Engineer: The target is the ribonuclease VapC from Verrucomicrobiota.

Target sequence: MKAASLDSSAWIEIAHRGANAAAFLQALADPASVIVSTIALYEVWKYSSVHGDETRANQLLEFMQQGIVVPPDSHLAIQAARLSIRHKLAMADSLIYATALAHNTILWTQDDDFKTLPHVRHLAKARNV

Starting minibinder: SKEERKRRARRWVRALARLLKSIIKDLIEAAKKGEISDEELIDAIESLLNAFRLILKQAKKAQ

Folding the sequences together gives this model.
């Protein structure tokens, strides 16, 4: 299995309904090949807290941290800014994408903002099809 | 190393099993509240277990 990164939308899909969970779980088969941005940790916890499910948030974060957790350094932050301008990505999305590229992973996501970008595996939400 | 990959794979599977247990518990509670049907509950659990089986298959290959 190729090395993988998941954005927060993909992590949340695994945790909450399972419609695309099987596909996203394929990316998680080898934890030595799963890169987890600290930005994704931030977004997952924040999302779960806003929606009142802190127990699930803590369990998901414990699972995510079994992968290879990567914070941005200064070089990565600048590369993320370039990607944000070029592809019109929000700051968090650009940091996650930059991390995925720097570690030679495929970024798995449900977020349409990544849909046409290189090195991305995009899965449309089943309810919106 | 190969030994480190095996240990990581075992931890990964155990952590995923704990997460799936939590998700299934919440699905059962949702069904009790009428938020999903019993059929929707069963379908969701089957989908999650099938995905878990794929990960177990990959973990066996790593050994």
């Amino acid at each position: 299995m190729k090395a993988a990164s998941l954005d927060s939308s993909a992590w949340i899909e695994i945790a909450h309904r399972g419609a695309n969970a099987a596909a996203f779980l394929q990316a998680l088969a080898d934890p030595a090949s799963v890169i987890v941005s600290t930005i994704a940790l931030y977004e997952v916890w924040k999302y779960s807290s806003v929606h009142g499910d802190e127990t699930r948030a803590n369990q998901l974060l414990e699972f995510m941290q079994q992968g290879i957790v990567v914070p941005p350094d200064s070089h990565l932050a600048i590369q993320a800014a370039r990607l944000s301008i070029r592809h019109k990505l929000a700051m968090a999305d650009s940091l996650i994408y930059a991390t995925a590229l720097a570690h030679n992973t495929i970024l798995w996501t449900q977020d349409d903002d990544f849909k046409t970008l290189p090195h991305v595996r995009h899965l449309a939400k089943a309810r919106n099809v | 190393s190969k030994e480190e990959r095996k240990r990581r794979a075992r931890r990964w599977v155990r952590a995923l099993a704990r997460l799936l247990k939590s998700i299934i518990k919440d699905l059962i509670e949702a069904a009790k509240k009428g938020e999903i049907s019993d059929e929707e509950l069963i379908d969701a659990i089957e989908s999650l277990l099938n995905a878990f089986r794929l990960i177990l298959k990959q973990a066996k290959k790593a050994q």

Analyst: Every structure and binding effect discussed here is predicted by computation, not measured in a laboratory.

Engineer: What does Q58→Y do, in the binder's second helix?

Analyst: Computed binding stays about level. Q58 rests against the target's A29, and the larger tyrosine also reaches D30. The binder's R11 settles against target Q66 too, but the added contact brings no clear benefit, so the starting design remains the running best.

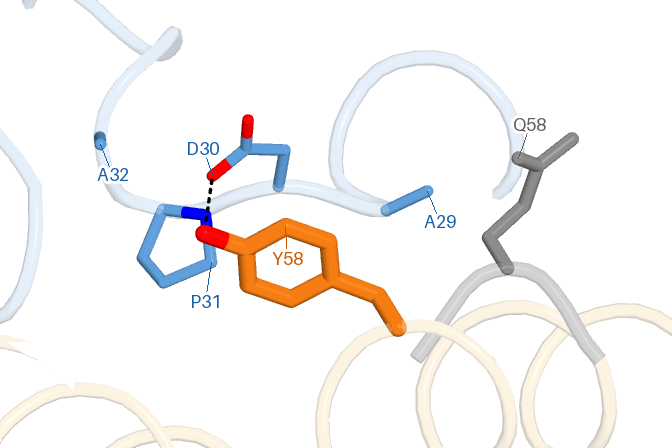
Q58→Y beside target A29, D30, P31 and A32, with the old side chain gray, the new one orange and target residues blue, as in all the close-ups. Dashes in these pictures mark polar contacts in a single prediction; the text goes by what most predictions agree on, which may be fewer bonds.

Engineer: And L27→N, in the first helix?

Analyst: It is predicted to be harmless, with no real gain. Leucine only grazes the target's R17, while asparagine lies more firmly against it. This spot seems to tolerate a polar side chain. The running best keeps leucine.

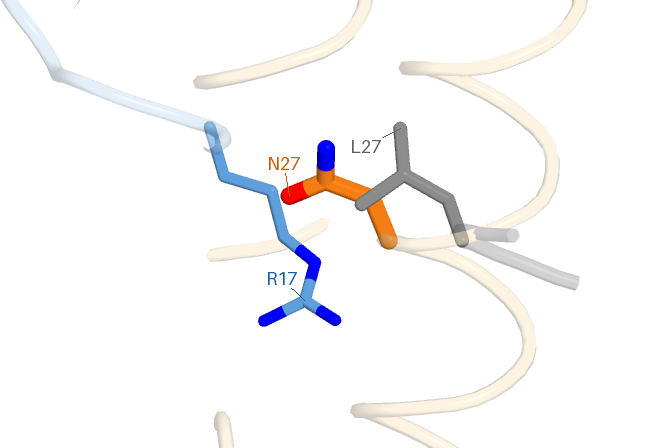
L27→N with target R17.

Engineer: How do L16→R and I55→V fare together?

Analyst: That mutant is a poorer predicted binder and is set aside. L16 in the first helix leans on the target's F63, and I55 in the second brushes target L25 and A29. The mutant cannot be placed reliably on the target, so its contacts are unknown. A charge in those hydrophobic surroundings is a plausible cost, though the shorter valine may contribute.

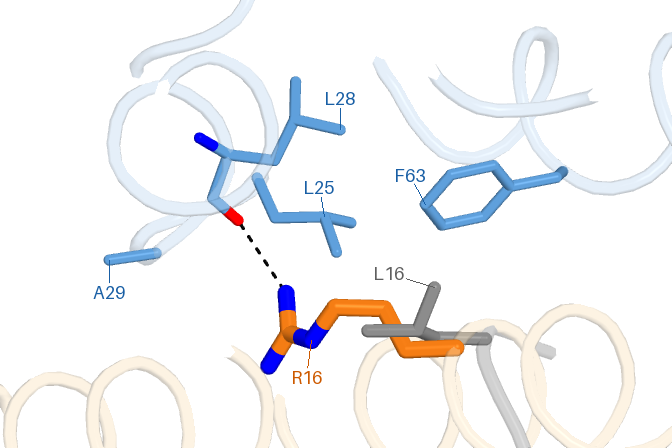
L16→R with target L25, L28, A29 and F63.

Engineer: What about R8→Q with L19→N?

Analyst: Computed binding goes down, and neither is kept. Both sit in the first helix, R8 against the target's P31 and A32, and L19 against its Q59, L60 and F63. The mutant's position is uncertain. I suspect the small, polar asparagine replaces leucine's hydrophobic contact poorly, but this pair cannot separate the two effects.

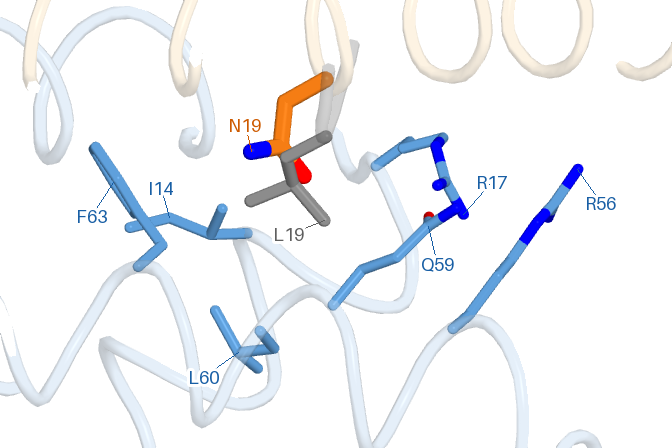
L19→N with target I14, R17, R56, Q59, L60 and F63.

Engineer: Suppose the mutations are R11→E and Q58→L.

Analyst: The result is a predicted loss, so the running best stands. R11 has only a glancing contact with target Q66, and Q58 meets target A29. The mutant reverses a charge in the first helix and removes a polar group in the second. With no dependable model of the complex, the contacts don't explain the loss.

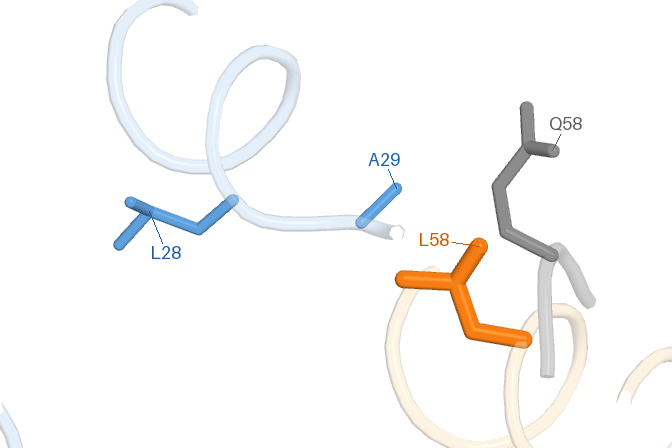
Q58→L with target L28 and A29, the mutant laid onto the earlier design's pose.

Engineer: What happens with L16→V alone?

Analyst: It about ties with the running best and is not adopted. Valine still touches the target's F63, so a smaller hydrophobic residue seems adequate. Elsewhere, binder I36 meets target V129 and binder L54 meets target Q26, while binder S22 loses a hydrogen bond to target R56.

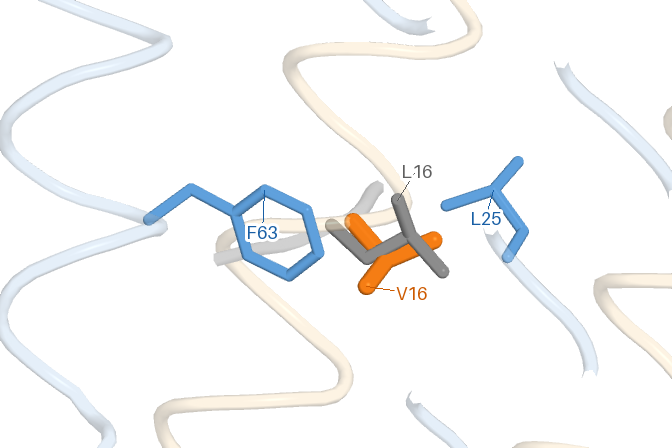
L16→V with target L25 and F63.

Engineer: And trimming R8→A?

Analyst: Predicted binding is essentially unchanged, and arginine stays. Alanine lacks the long side chain that lies against the target's P31 and A32, which hints that this contact is dispensable. The mutant's placement is unreliable, though, so that reading is tentative.

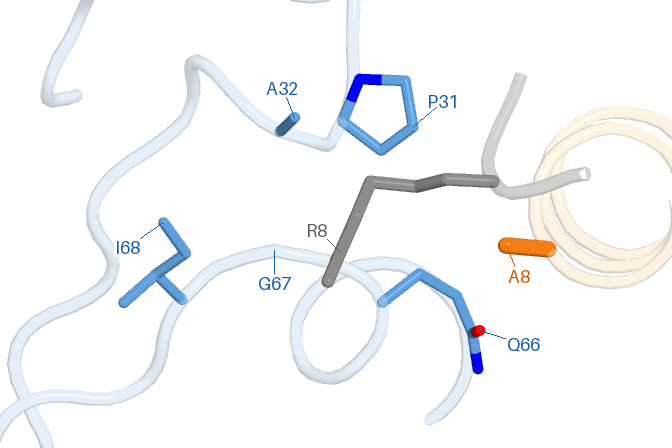
R8→A with target P31, A32, Q66, G67 and I68.

Engineer: How about A15→R with L19→I?

Analyst: The pair is predicted to be harmful and is dropped. The binder's A15 and L19 lie a helical turn apart, and both touch the target's F63. No trustworthy arrangement emerges for the mutant. Arginine may crowd a space that suits alanine, or isoleucine, which branches close to the backbone, may fit less well than leucine.

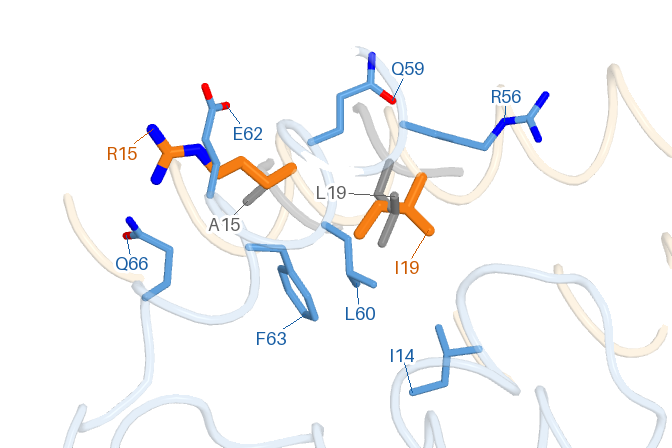
L19→I and A15→R with target I14, R56, Q59, L60, E62, F63 and Q66.

Engineer: What comes of S22→G and A44→R?

Analyst: Computed binding goes up sharply, and this mutant becomes the running best. In the first helix, glycine gives up serine's side-chain hydrogen bonds to the target's R56 and Q59 but keeps the backbone bond to R56. In the second, A44 has no stable contact, whereas arginine reaches far enough to hydrogen-bond to the backbone of target R17 and lie against A19. Binder R8 also gains a bond to the backbone of target G67, and binder R11 contacts target Q66.

Arginine may supply a new anchor, and glycine may allow a closer approach, but neither can take the credit alone.

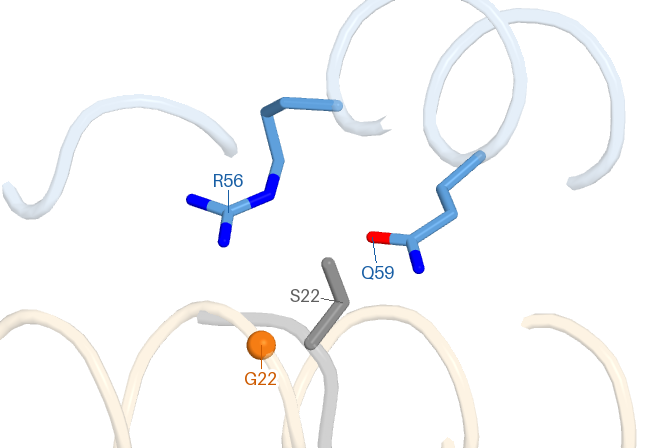
S22→G with target R56 and Q59.

Engineer: On that background, what does W12→Y do?

Analyst: It gives a predicted gain and is carried forward. This first-helix tryptophan hydrogen-bonds to the backbone of target L28 and rests against L28, P31, V34, F63 and Q66. Tyrosine preserves the hydrogen bond and the contacts with P31, F63 and Q66, but no longer presses on L28 or V34. Binder I55 now settles onto target A29, while binder R8 loses its bond to target G67. The smaller ring may let the helices seat better while still providing an aromatic surface and a hydrogen-bond donor.

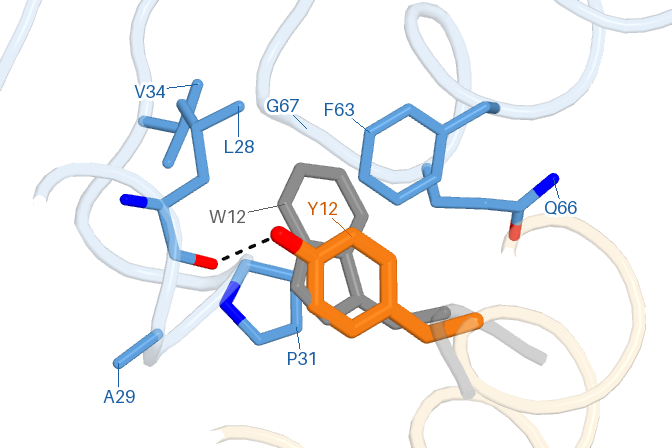
W12→Y with target L28, A29, P31, V34, F63, Q66 and G67.

Engineer: What about L19→F together with L27→Q?

Analyst: That mutant is far inferior by the score, and both leucines stay. In the running best, L19 nestles among the target's A15, Q59, L60 and F63, and L27 lies against its R17. The mutant has no reliable placement. Since position 27 tolerated asparagine earlier, I lean toward phenylalanine being too bulky at 19, though that is an inference.

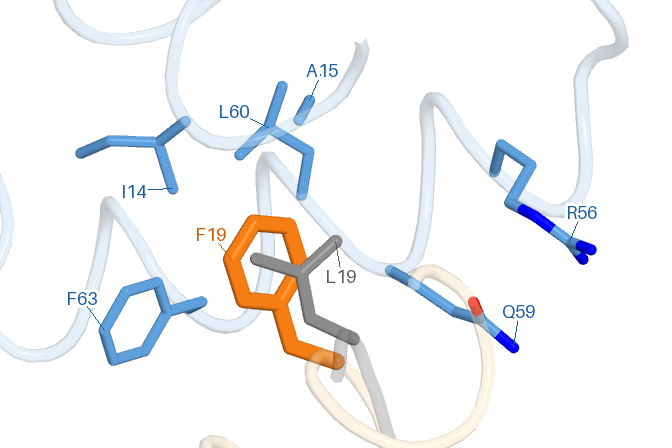
L19→F with target I14, A15, R56, Q59, L60 and F63.

Engineer: And the neighboring pair L16→M and L20→M?

Analyst: Computed binding falls, so neither is retained. M16 keeps leucine's contact with target F63 and adds L25. M20 loses leucine's faint contact with that same L25, and binder R8 comes away from target P31. Methionine's flexibility might make the helix face less well defined, but the contacts give no clear cause.

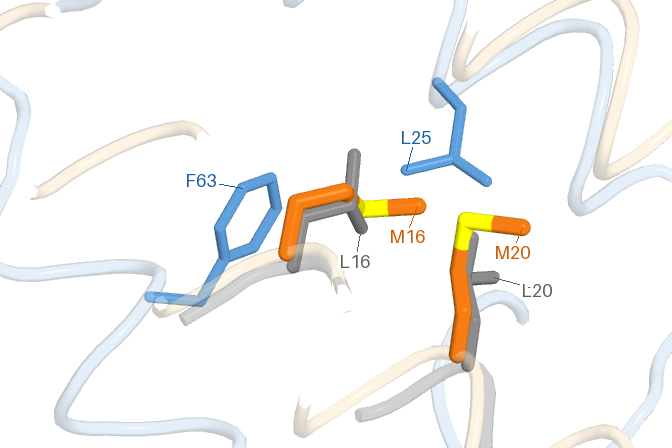
L16→M and L20→M with target L25 and F63.

Engineer: How does I23→V do when combined with Q58→Y?

Analyst: This is a better predicted binder, and it becomes the running best. In the first helix, I23 touches the target's I14, A15 and R17, and the shorter valine keeps only the latter two. Y58 covers target A29 and D30, as glutamine does on this background. Binder L48 gains contact with target A22, and binder L54 with target A29. Binder R44 also comes near the positive charge of target R17, a possible cost.

Q58→Y alone was neutral in the starting design, which points toward valine easing the fit. The background has changed, however, so tyrosine may contribute too.

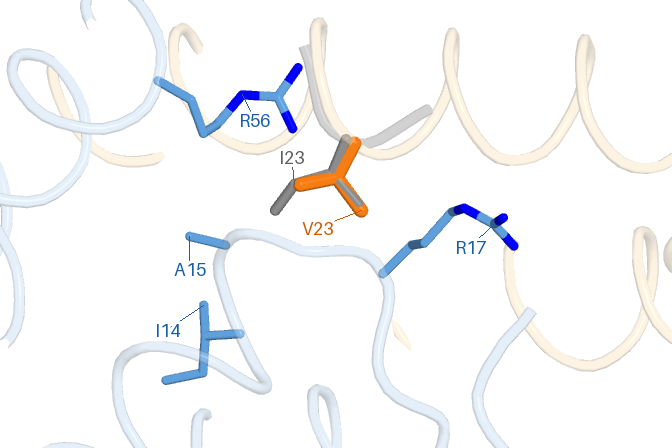
I23→V with target I14, A15, R17 and R56.

Engineer: What is the effect of R10→E with A62→K?

Analyst: They are predicted to be harmful and are left out. Position 10, in the first helix, makes no lasting target contact with either residue. At the end of the second helix, A62 makes none either, and lysine just skims the target's D30. Binder Y58 gains a hydrogen bond to D30, while binder L54 loses target A29. These small shifts don't clearly account for the result.

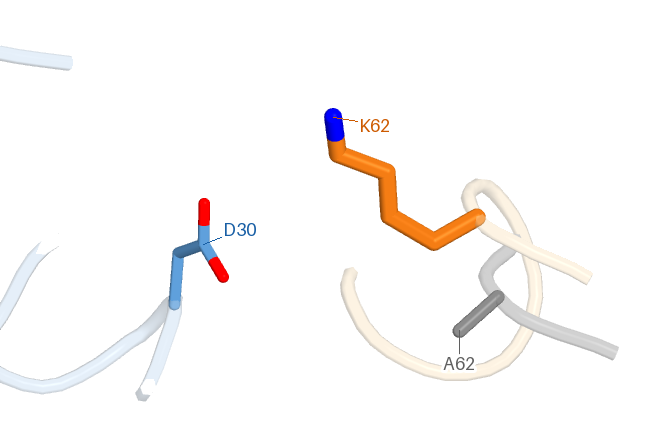
A62→K with target D30.

Engineer: And R11→A with L41→A?

Analyst: Computed binding hardly moves, and the running best is unchanged. R11 by now hydrogen-bonds to the target's Q66, which alanine only brushes. Position 41, in the second helix, has no consistent target contact before or after. The hydrogen bond therefore seems to add little, perhaps because water can satisfy the same groups.

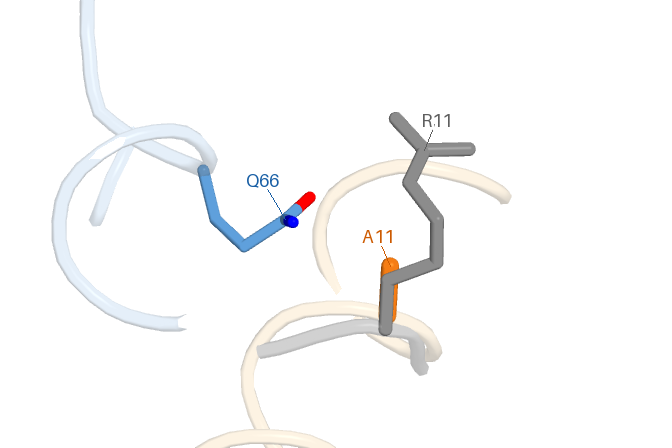
R11→A with target Q66.

Engineer: What about L16→W and G22→Q?

Analyst: They bring a large predicted loss and are not kept. L16 fits against the target's L25 and F63, and the backbone of G22 bonds to its R56. Both replacements are much bigger, and the mutant cannot be positioned with confidence. Crowding at either site could hold the first helix away from the target.

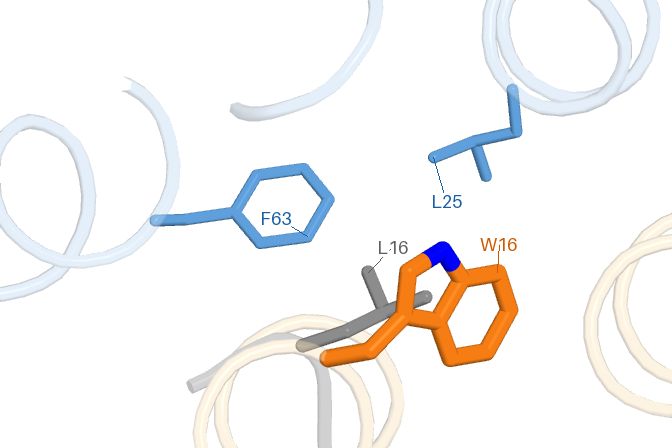
L16→W with target L25 and F63.

Engineer: Which design is the best overall?

Analyst: The one carrying W12→Y, S22→G, I23→V, A44→R and Q58→Y. Its predicted binding is far better than the starting design's, and its interface is modelled with confidence.

Final sequence: SKEERKRRARRYVRALARLLKGVIKDLIEAAKKGEISDEELIDRIESLLNAFRLILKYAKKAQ

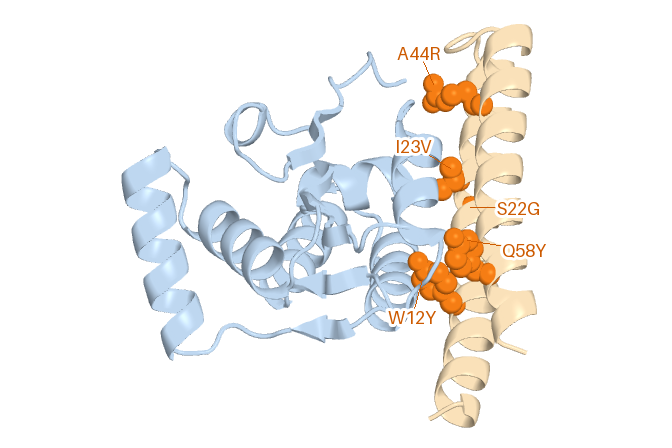
The whole final complex, with the target pale blue, the binder pale orange and the side chains that differ from the start as orange spheres.

Engineer: So what does this target want from a binder?

Analyst: The predictions favor a compact hydrophobic face on the first helix, gathered around the target's F63. That means tyrosine at binder position 12, bonding to the backbone of target L28, with alanine at 15, leucine at 19 and a modest aliphatic residue at 16, where valine also served. Further along, they favor small G22 and V23 near the target's R56 and R17, each introduced with a partner mutation.

On the second helix, the favored design has R44 bonding to the backbone of target R17, while L48, A51, L54, I55 and Y58 cover the target's surface from A21 to D30. Modelled salt bridges join binder R18, D26 and E35 to target E62, R56 and R17 respectively, though no mutant tests them. Binder positions 8, 11 and 27 look more forgiving.

The predictions argue against bulk or charge at 15 and 16, a large side chain at 22, and replacing leucine at 19, although all those warnings come from double mutants. Overall, they appear to favor a close fit over bigger side chains or extra hydrogen bonds.